Mutating a minibinder against a cytidyltransferase-like domain-containing protein

The target was a cytidyltransferase-like domain-containing protein from an Acidobacteriaceae bacterium: MSLDTRSKIITEQKAAALVQNRPVKLVSGHFDPLLPQHVRELRRAAAADELLIVTVTNPPDPLLPPRARAELVAALAAVDYVIMSDAPSVQEDSAFTVKFIDLVMERHSRLST

The starting binder was this 81-residue design: QKKSSSKQIFKEIVDEIRDDVVPGNRKEFKKLLSLYTHEALVKHVERKAKKSGLMTKEIKKFIKDNKKVVKEEKKKEKKKQ

Modelled complex:
């Protein structure tokens, strides 16, 4: 079983060729995991005449495999192509992840009191 | 009854994203998003509890139970392929 949109995952070489030949919007992020706020931002990222290419990068200590994150991003209708980046990242990406986890921890603590 | 739950949060996340998914993929996307969001949650809760020193009995049980669920679901998805 797999998402047929996996074909949107392309090499950096193919992405470079697309950029040279047409309008492209480039966005990057960890998507570790993919959250509704990420989806809302991607939905409005590109203009109507732009391809949206999303680079999935890796945090220092990822929660999820990069292929899994890339496949979920590729399934989004607004996303035209996805690149998986092997370059390490020192930047924390996760205001949304932290907020999600804090919410779940808070609910769990309430049950335990 | 007020175990509410990580399952409810995952359902809310999936429901919020579903209309943004390529139509032919929505059923499979729901399964994979739920699985991976659950896995990410469990890993992050464990890391945060260890770092903060707040590894209570209740948090340990949450982590143990949910790791088991994630592992079984991943095994089931692997078999379908």
């Amino acid at each position: 079983m797999s998402l047929d949109t996996r074909s949107k995952i392309i090499t950096e070489q193919k992405a470079a060729a697309l950029v040279q030949n047409r309008p492209v919007k480039l966005v990057s992020g960890h998507f570790d995991p993919l959250l509704p706020q990420h989806v809302r931002e991607l939905r409005r990222a590109a203009a109507a005449d732009e391809l949206l290419i999303v680079t999935v990068t890796n945090p220092p200590d990822p929660l999820l495999p990069p292929r899994a994150r890339a496949e979920l991003v590729a399934a989004l209708a607004a996303v035209d192509y996805v690149i998986m980046s092997d370059a390490p990242s020192v930047q924390e990406d996760s205001a949304f992840t932290v907020k999600f986890i804090d919410l779940v921890m808070e609910r769990h603590s309430r049950l335990s009191t | 009854q007020k175990k509410s739950s990580s399952k409810q949060i995952f359902k809310e996340i999936v429901d919020e994203i579903r209309d943004d998914v390529v139509p032919g993929n929505r059923k499979e996307f729901k399964k994979l998003l739920s699985l991976y969001t659950h896995e990410a949650l469990v890993k992050h809760v464990e890391r945060k509890a260890k770092k903060s020193g707040l590894m209570t009995k209740e948090i340990k049980k949450f982590i143990k139970d949910n790791k088991k669920v994630v592992k079984e679901e991943k095994k089931k998805e692997k078999k379908k392929q």

Every structure and effect on binding below was computed rather than measured, and is at best a reasonable guess.

Round 1 introduced Val21Met/Glu39Trp/Lys43His/His44Glu into the binder. Val21 had grazed target Ala75, Glu39 had rested on target Leu64, Lys43 had hydrogen-bonded to the backbone of target Leu63, and His44 had touched target Leu63 and Ile101. The variant's predicted grip loosened. Trp39 and Glu44 kept the old contacts, but His43 lost the hydrogen bond, a possible cause. The starting design remained the running best.

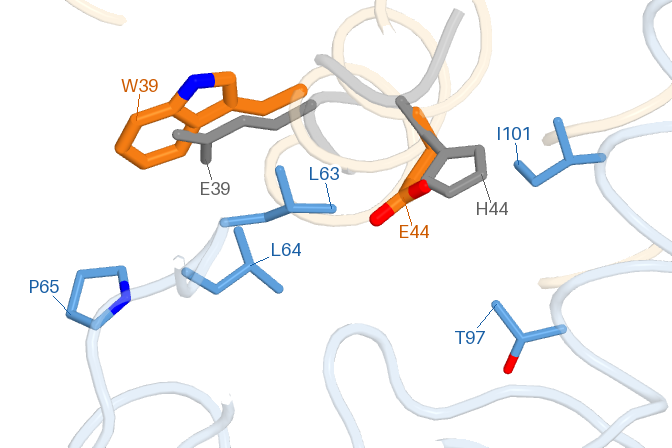
His44Glu and Glu39Trp near target Leu63, Leu64 and Ile101, with old side chains gray, new ones orange and target residues blue. In every panel, a dashed line is a polar contact in that particular model; the text follows the consensus of the predictions, so the two can differ.

Round 2 tried Phe10Tyr/Asp20Met/His44Met/Lys80Ile. Phe10 had packed against target Phe100, and Asp20 had formed a salt bridge with target Arg43. With these mutations introduced, predicted affinity fell. The binder shifted, Tyr10 made no stable contact, and Met20 lay against target Arg43 with no charge to pair with it. These losses probably outweighed the new packing of Met44 against target Pro33 and Phe100.

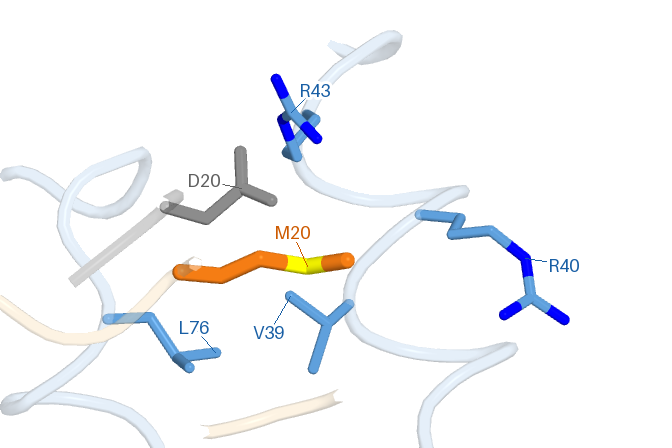
Asp20Met beside target Val39, Arg40 and Arg43.

Round 3 tested Asp20Asn/Asn25Leu, replacing the partner of target Arg43 and an asparagine that hydrogen-bonded to target Asp4 and Thr5. According to the structural model, the pair decreased binding. Asn20 offered a hydrogen bond in place of the salt bridge, and Leu25 could only rest against its neighbors. Weaker polar pairing at either site may have been responsible.

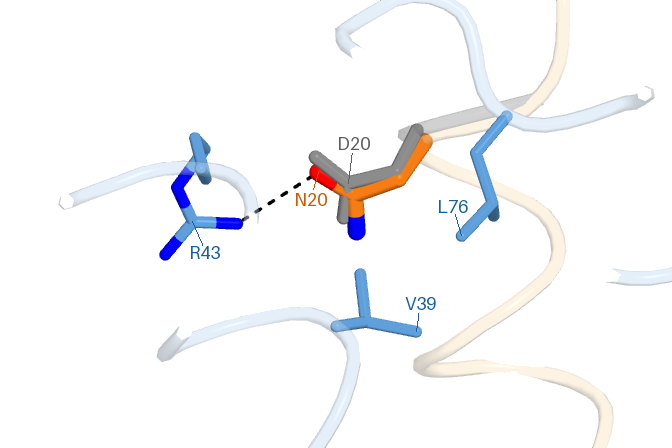
Asp20Asn with target Val39, Arg43 and Leu76.

Round 4 made Glu16Tyr/Ile17Met in the first helix. Both old residues had touched target Pro36, and Glu16 had also paired with target Arg40. Predicted affinity was diminished versus the running best. Met17 reached further, to target Leu34 and Leu35, but the salt bridge vanished and binder Phe10 and Ile13 slid off target Phe100. The extra local packing apparently did not compensate.

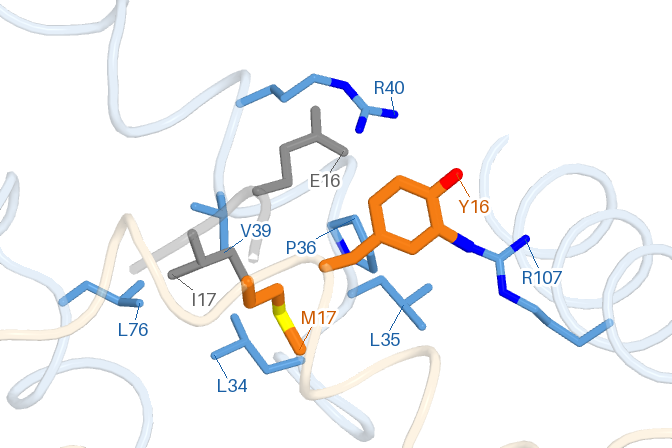
Ile17Met and Glu16Tyr around target Leu35, Pro36, Val39 and Arg40.

Round 5 combined Ile13Leu/Glu16Asp/Ile17Met/Asn25Gly. Ile13 had lain against target Pro36 and Phe100, while Glu16 and Asn25 had made polar links to target Arg40, Asp4 and Thr5. The set made predicted binding little different and was not kept. In a shifted pose, Leu13 met target Leu103, Asp16 paired with target Arg107, and Gly25 lost contact. The new salt bridge and packing may have roughly offset the losses.

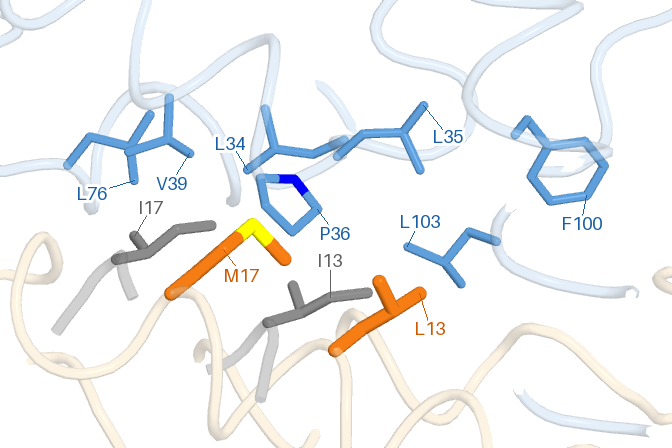
Ile17Met and Ile13Leu near target Pro36, Val39, Phe100 and Leu103.

Round 6 introduced Ser5Glu/Ile9Val/Asn25Gln/Lys31Arg. Ile9 had touched target Val104 and Arg107, and Asn25 the target's N-terminal stretch, whereas Ser5 and Lys31 had no lasting partners. This interface was predicted to bind better, and all four mutations were carried forward. Val9 added target Phe100, Gln25 hydrogen-bonded to the backbone of target Asp4, and binder Lys61 and Asp65 engaged target His108. The smaller valine may have let the helices settle together, though no mutation was tested alone.

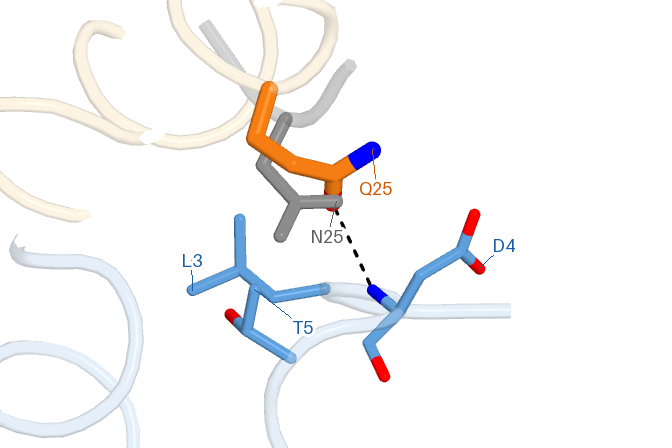
Asn25Gln beside target Leu3, Asp4 and Thr5.

Round 7 applied Asp20Asn/Ala40Leu to the new running best. Asp20 had paired with target Arg43, and Ala40 had nestled among target Pro33, Leu63 and Leu64. The modelled grip loosened greatly. Asn20 again gave up the salt bridge, while Leu40 left target Leu64 and reached Thr97 and Ile101. A bulky, branched hydrocarbon probably fitted poorly where alanine had sat.

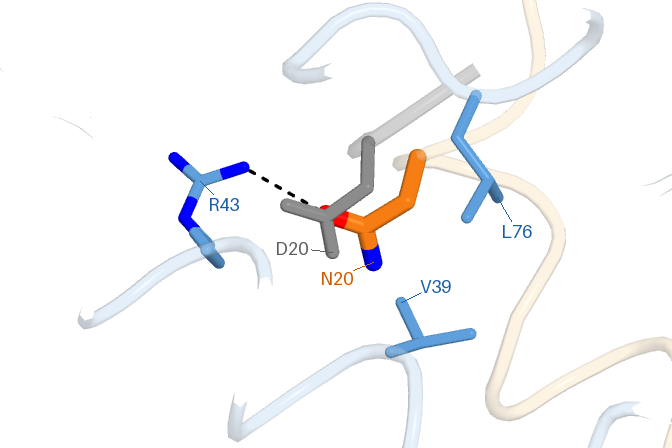
Asp20Asn near target Val39, Arg43 and Leu76.

Round 8 tried Gln8Val/Val9Asn/Gln25Met/Phe29Trp. Val9 had contacted target Phe100, Val104 and Arg107, and Phe29 had occupied a patch formed by target Leu34, Leu72, Ala75 and Leu76. With the four in place, computed affinity fell. The binder moved, Asn9 disengaged, and Trp29 retained only target Leu72 and Ala75. Asparagine was plausibly too polar for its site and tryptophan too large for its own.

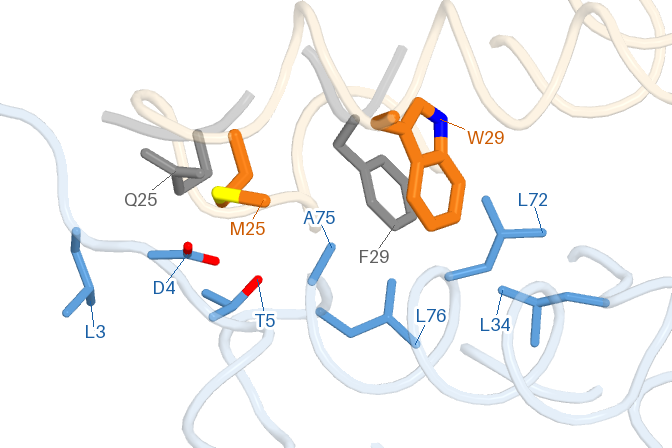
Phe29Trp and Gln25Met with target Asp4, Thr5, Leu34, Leu72 and Ala75.

Round 9 tested Lys7Phe/Phe10Leu/Glu28Arg/Tyr36His. Glu28 had touched target Ser2 and Leu3, and Tyr36 had covered target Leu64, Ala68 and Leu72. According to the model, the combination decreased binding. His36 kept the same partners, while Arg28 gained a salt bridge to target Glu71 but came close to target Arg6. Repulsion between the arginines may have contributed.

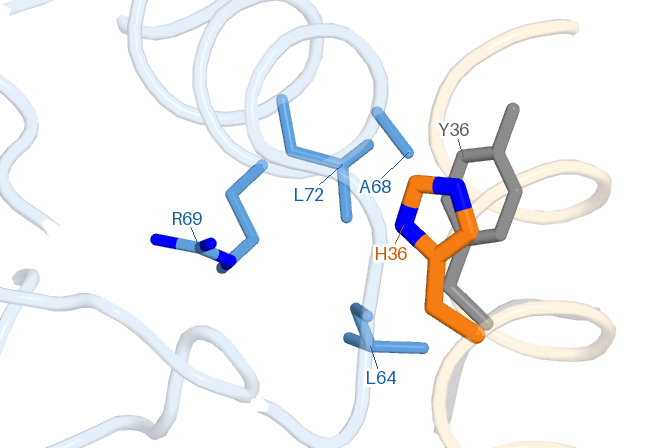
Tyr36His among target Leu64, Ala68, Arg69 and Leu72.

Round 10 made Val22Tyr/Ala40Leu. Val22, in the loop after the first helix, had sat against target Thr5 and Ala77 and shared a backbone hydrogen bond with target Ala75. Ala40 had adjoined target Pro33, Leu63 and Leu64. Predicted affinity was sharply diminished versus the running best. The binder could not be placed reliably, so no contacts explained the result, although crowding at two snug sites was plausible.

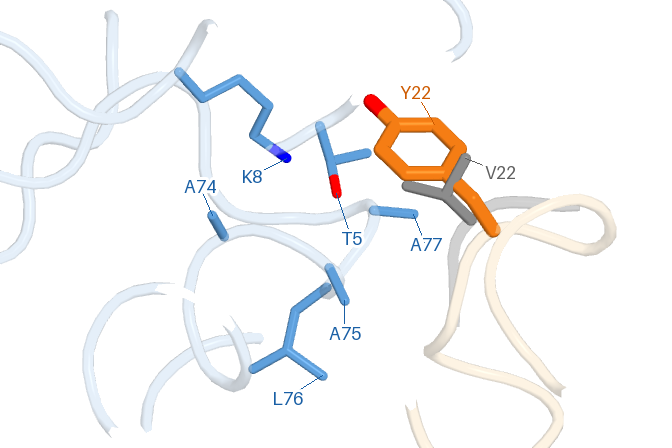
Val22Tyr near target Thr5, Lys8, Ala75 and Ala77.

Round 11 paired Asp20Ser/Leu33Met. Asp20 had engaged target Val39 and Arg43, while Leu33 had only brushed target Leu34 and Leu72. The pair made modelled binding weaker. The pose changed and Met33 packed against target Leu72, but Ser20 kept only the backbone hydrogen bond to target Ala77. This again suggested that the acidic side chain mattered.

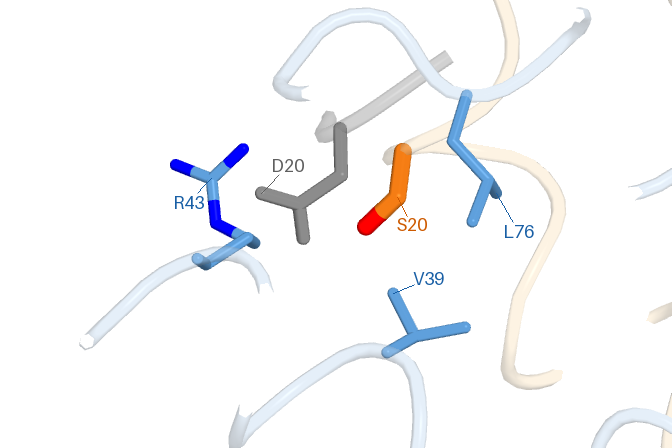
Asp20Ser beside target Val39, Arg43 and Leu76.

Round 12 introduced Glu12Lys/Lys43Met/His44Phe/Asp65Asn. Glu12 had paired with target Arg107, Lys43 and His44 had touched target Leu63, and Asp65 had hydrogen-bonded to target His108. The resulting interface was predicted to bind worse. Phe44 found target Pro33 and Phe100 in a shifted pose, but Met43 and Asn65 lost contact, and Lys12 put a positive charge beside target Arg107. The charge reversal was a likely contributor.

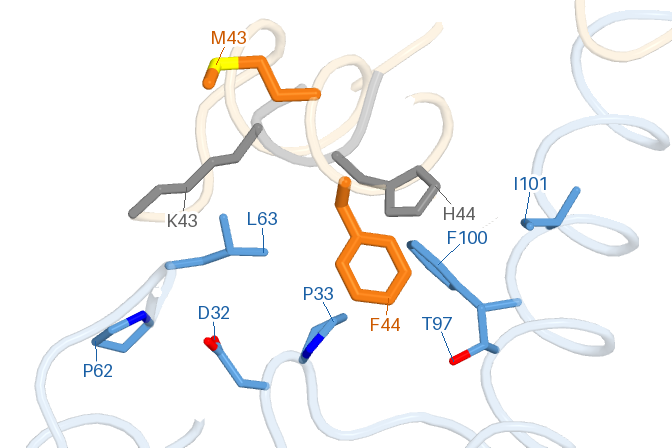
His44Phe and Lys43Met around target Pro33, Leu63, Phe100 and Ile101.

Round 13 tried Ser4Ala/Leu32Val/Glu58Lys/Phe62Pro. Leu32 had touched target Leu3, and Phe62, in the third helix, had lain across target Val104, Met105 and His108. The predicted grip slackened markedly. The binder repositioned, with Val32 meeting target Ala68 and Leu72 and Pro62 making no stable contact. Proline removed a broad aromatic surface and, lacking a backbone amide hydrogen, may also have disrupted the helix.

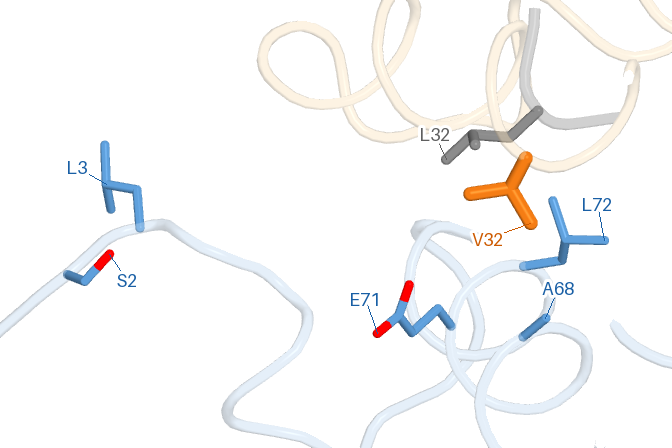
Leu32Val with target Leu3, Ala68 and Leu72.

Round 14 tested Glu5Gly/Glu16Thr/Gln25Phe/Lys61Arg. Glu16 had paired with target Arg40, Gln25 had bonded to the backbone of target Asp4, and Lys61 had touched target His108 and Ser112. With these introduced, predicted affinity fell steeply. All those contacts disappeared as the pose changed, and Phe25 settled on target Ala75. Losing attachments on all three binder helices probably added up.

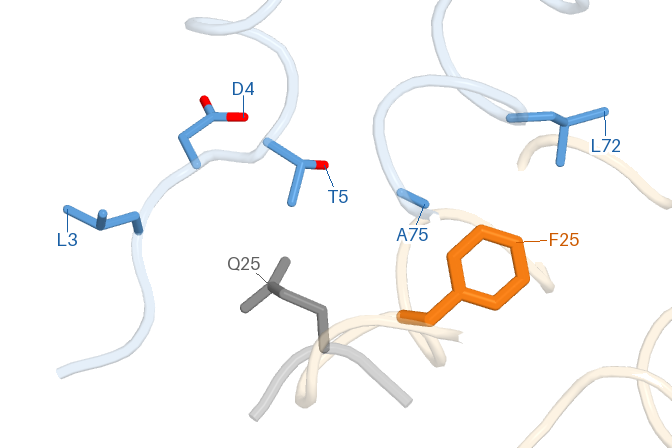
Gln25Phe near target Asp4, Thr5 and Ala75.

Round 15 made Val9Ile/Arg47Ser. Val9 had touched target Phe100, Val104 and Arg107, and Arg47 had hydrogen-bonded to the backbone of target Asp61 and Pro62. In the structural model, the pair decreased binding. The binder shifted, Ile9 kept only target Arg107, and Ser47 bonded to target Asp61 alone. This fitted a preference for valine at binder position 9, though losing the arginine could equally have been the cause.

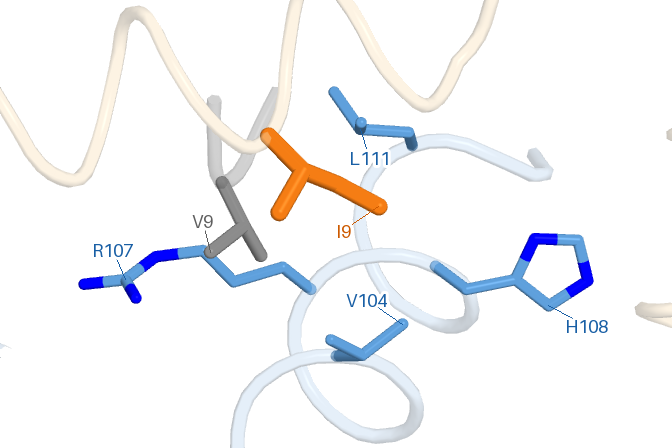
Val9Ile near target Val104, Arg107 and His108, with the old binder laid onto the new pose.

Round 16 combined Gln8Met/Glu12Gln/Phe29Gly/Lys48Phe. Glu12 had paired with target Arg107 and Phe29 had filled the patch around target Leu72, while Gln8 and Lys48 had made only glancing contacts. Computed affinity was far below that of the running best. In an altered pose, Phe48 gained target Thr97 and Ile101, but Gln12 lost the salt bridge and Gly29 left its patch vacant. Removing that aromatic ring was probably costly.

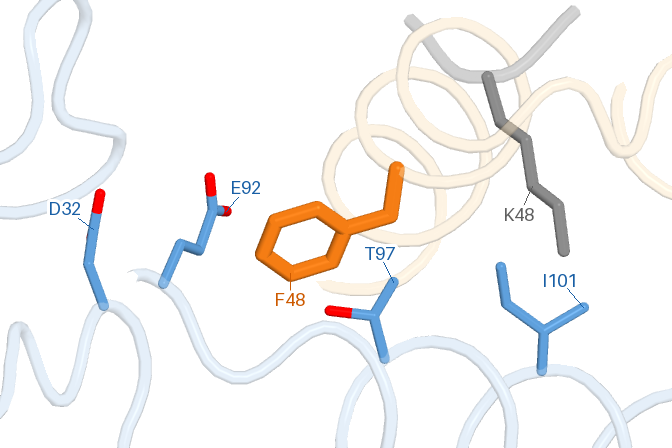
Lys48Phe near target Thr97 and Ile101, with the old binder superimposed on the new pose.

Round 17 introduced Tyr36His/Ala40Asn in the second helix. Tyr36 had covered target Leu64, Ala68 and Leu72, and Ala40 had touched target Pro33, Leu63 and Leu64. The pair made predicted binding stronger and joined the running best. Local contacts did not explain this, since His36 only skimmed the target and Asn40 kept just target Leu64. Elsewhere, binder Phe10 gained target Phe100 and Val104, and binder Ile17 gained target Leu35, so the benefit may have come from better seating of the first helix.

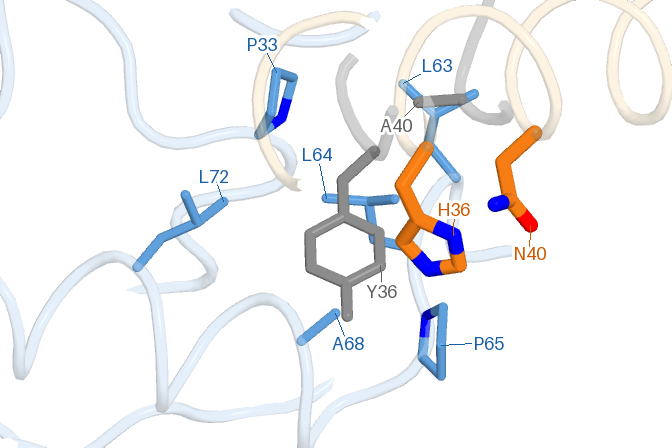
Ala40Asn and Tyr36His around target Pro33, Leu63, Leu64 and Ala68.

Round 18 applied Ile17Met/Thr37Trp/Asn40Leu/Phe62Ser to that design. Thr37 had touched target Pro33, Asn40 target Leu64, and Phe62 target Val104, Met105 and His108. This interface was predicted to bind far worse. Met17 kept the contacts of isoleucine, but Ser62 disengaged, Trp37 took over target Val104 and Met105, and Leu40 moved to target Leu63 and Ile101. The added bulk may have driven the shift that pulled binder Phe10 off target Phe100 and Val104.

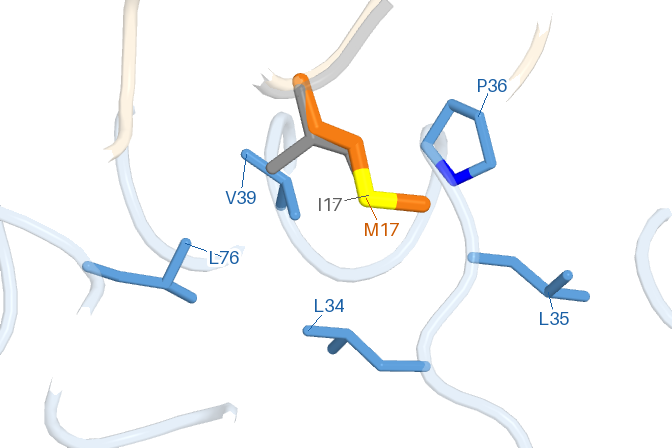
Ile17Met beside target Leu35, Pro36 and Val39.

The overall best came from round 17, carried Ser5Glu/Ile9Val/Asn25Gln/Lys31Arg/Tyr36His/Ala40Asn, and was predicted to bind far better than the start: QKKSESKQVFKEIVDEIRDDVVPGQRKEFKRLLSLHTHENLVKHVERKAKKSGLMTKEIKKFIKDNKKVVKEEKKKEKKKQ

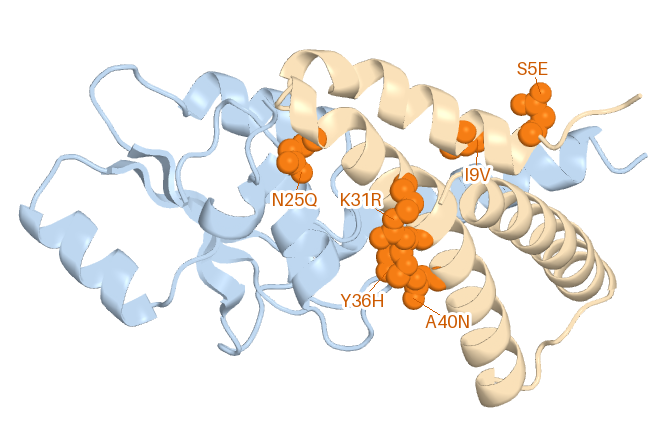
The whole final complex, with the target pale blue, the binder pale orange and side chains that differ from the start as orange spheres.

The predictions favored a binder that covered this target's hydrophobic surface with closely fitting side chains, although mutations always came in groups and each preference was an inference. Binder Val9, Phe10 and Ile13 gathered around target Phe100, and binder Ile17 met target Leu35, Pro36 and Val39. Binder Leu41 spanned target Leu63, Phe100, Ile101 and Val104. Phenylalanine suited binder position 29, against target Leu34, Leu72 and Ala75, and position 62, against target Val104, Met105 and His108.

Around that core, the predictions favored acidic residues at binder positions 12, 16 and 20, facing target Arg107, Arg40 and Arg43 respectively. They also favored a compact Val22 in the binder's loop, polar Gln25 by the target's N-terminus, His36 together with Asn40 near target Leu64, and His44 and Arg47 near target Asp61. On the binder, they argued against removing those acidic charges, placing leucine at position 40 or large hydrophobic residues at 25, and replacing Phe29, His44 or Phe62. New hydrophobic contacts seldom improved predicted binding when established ones or salt bridges were lost along the way.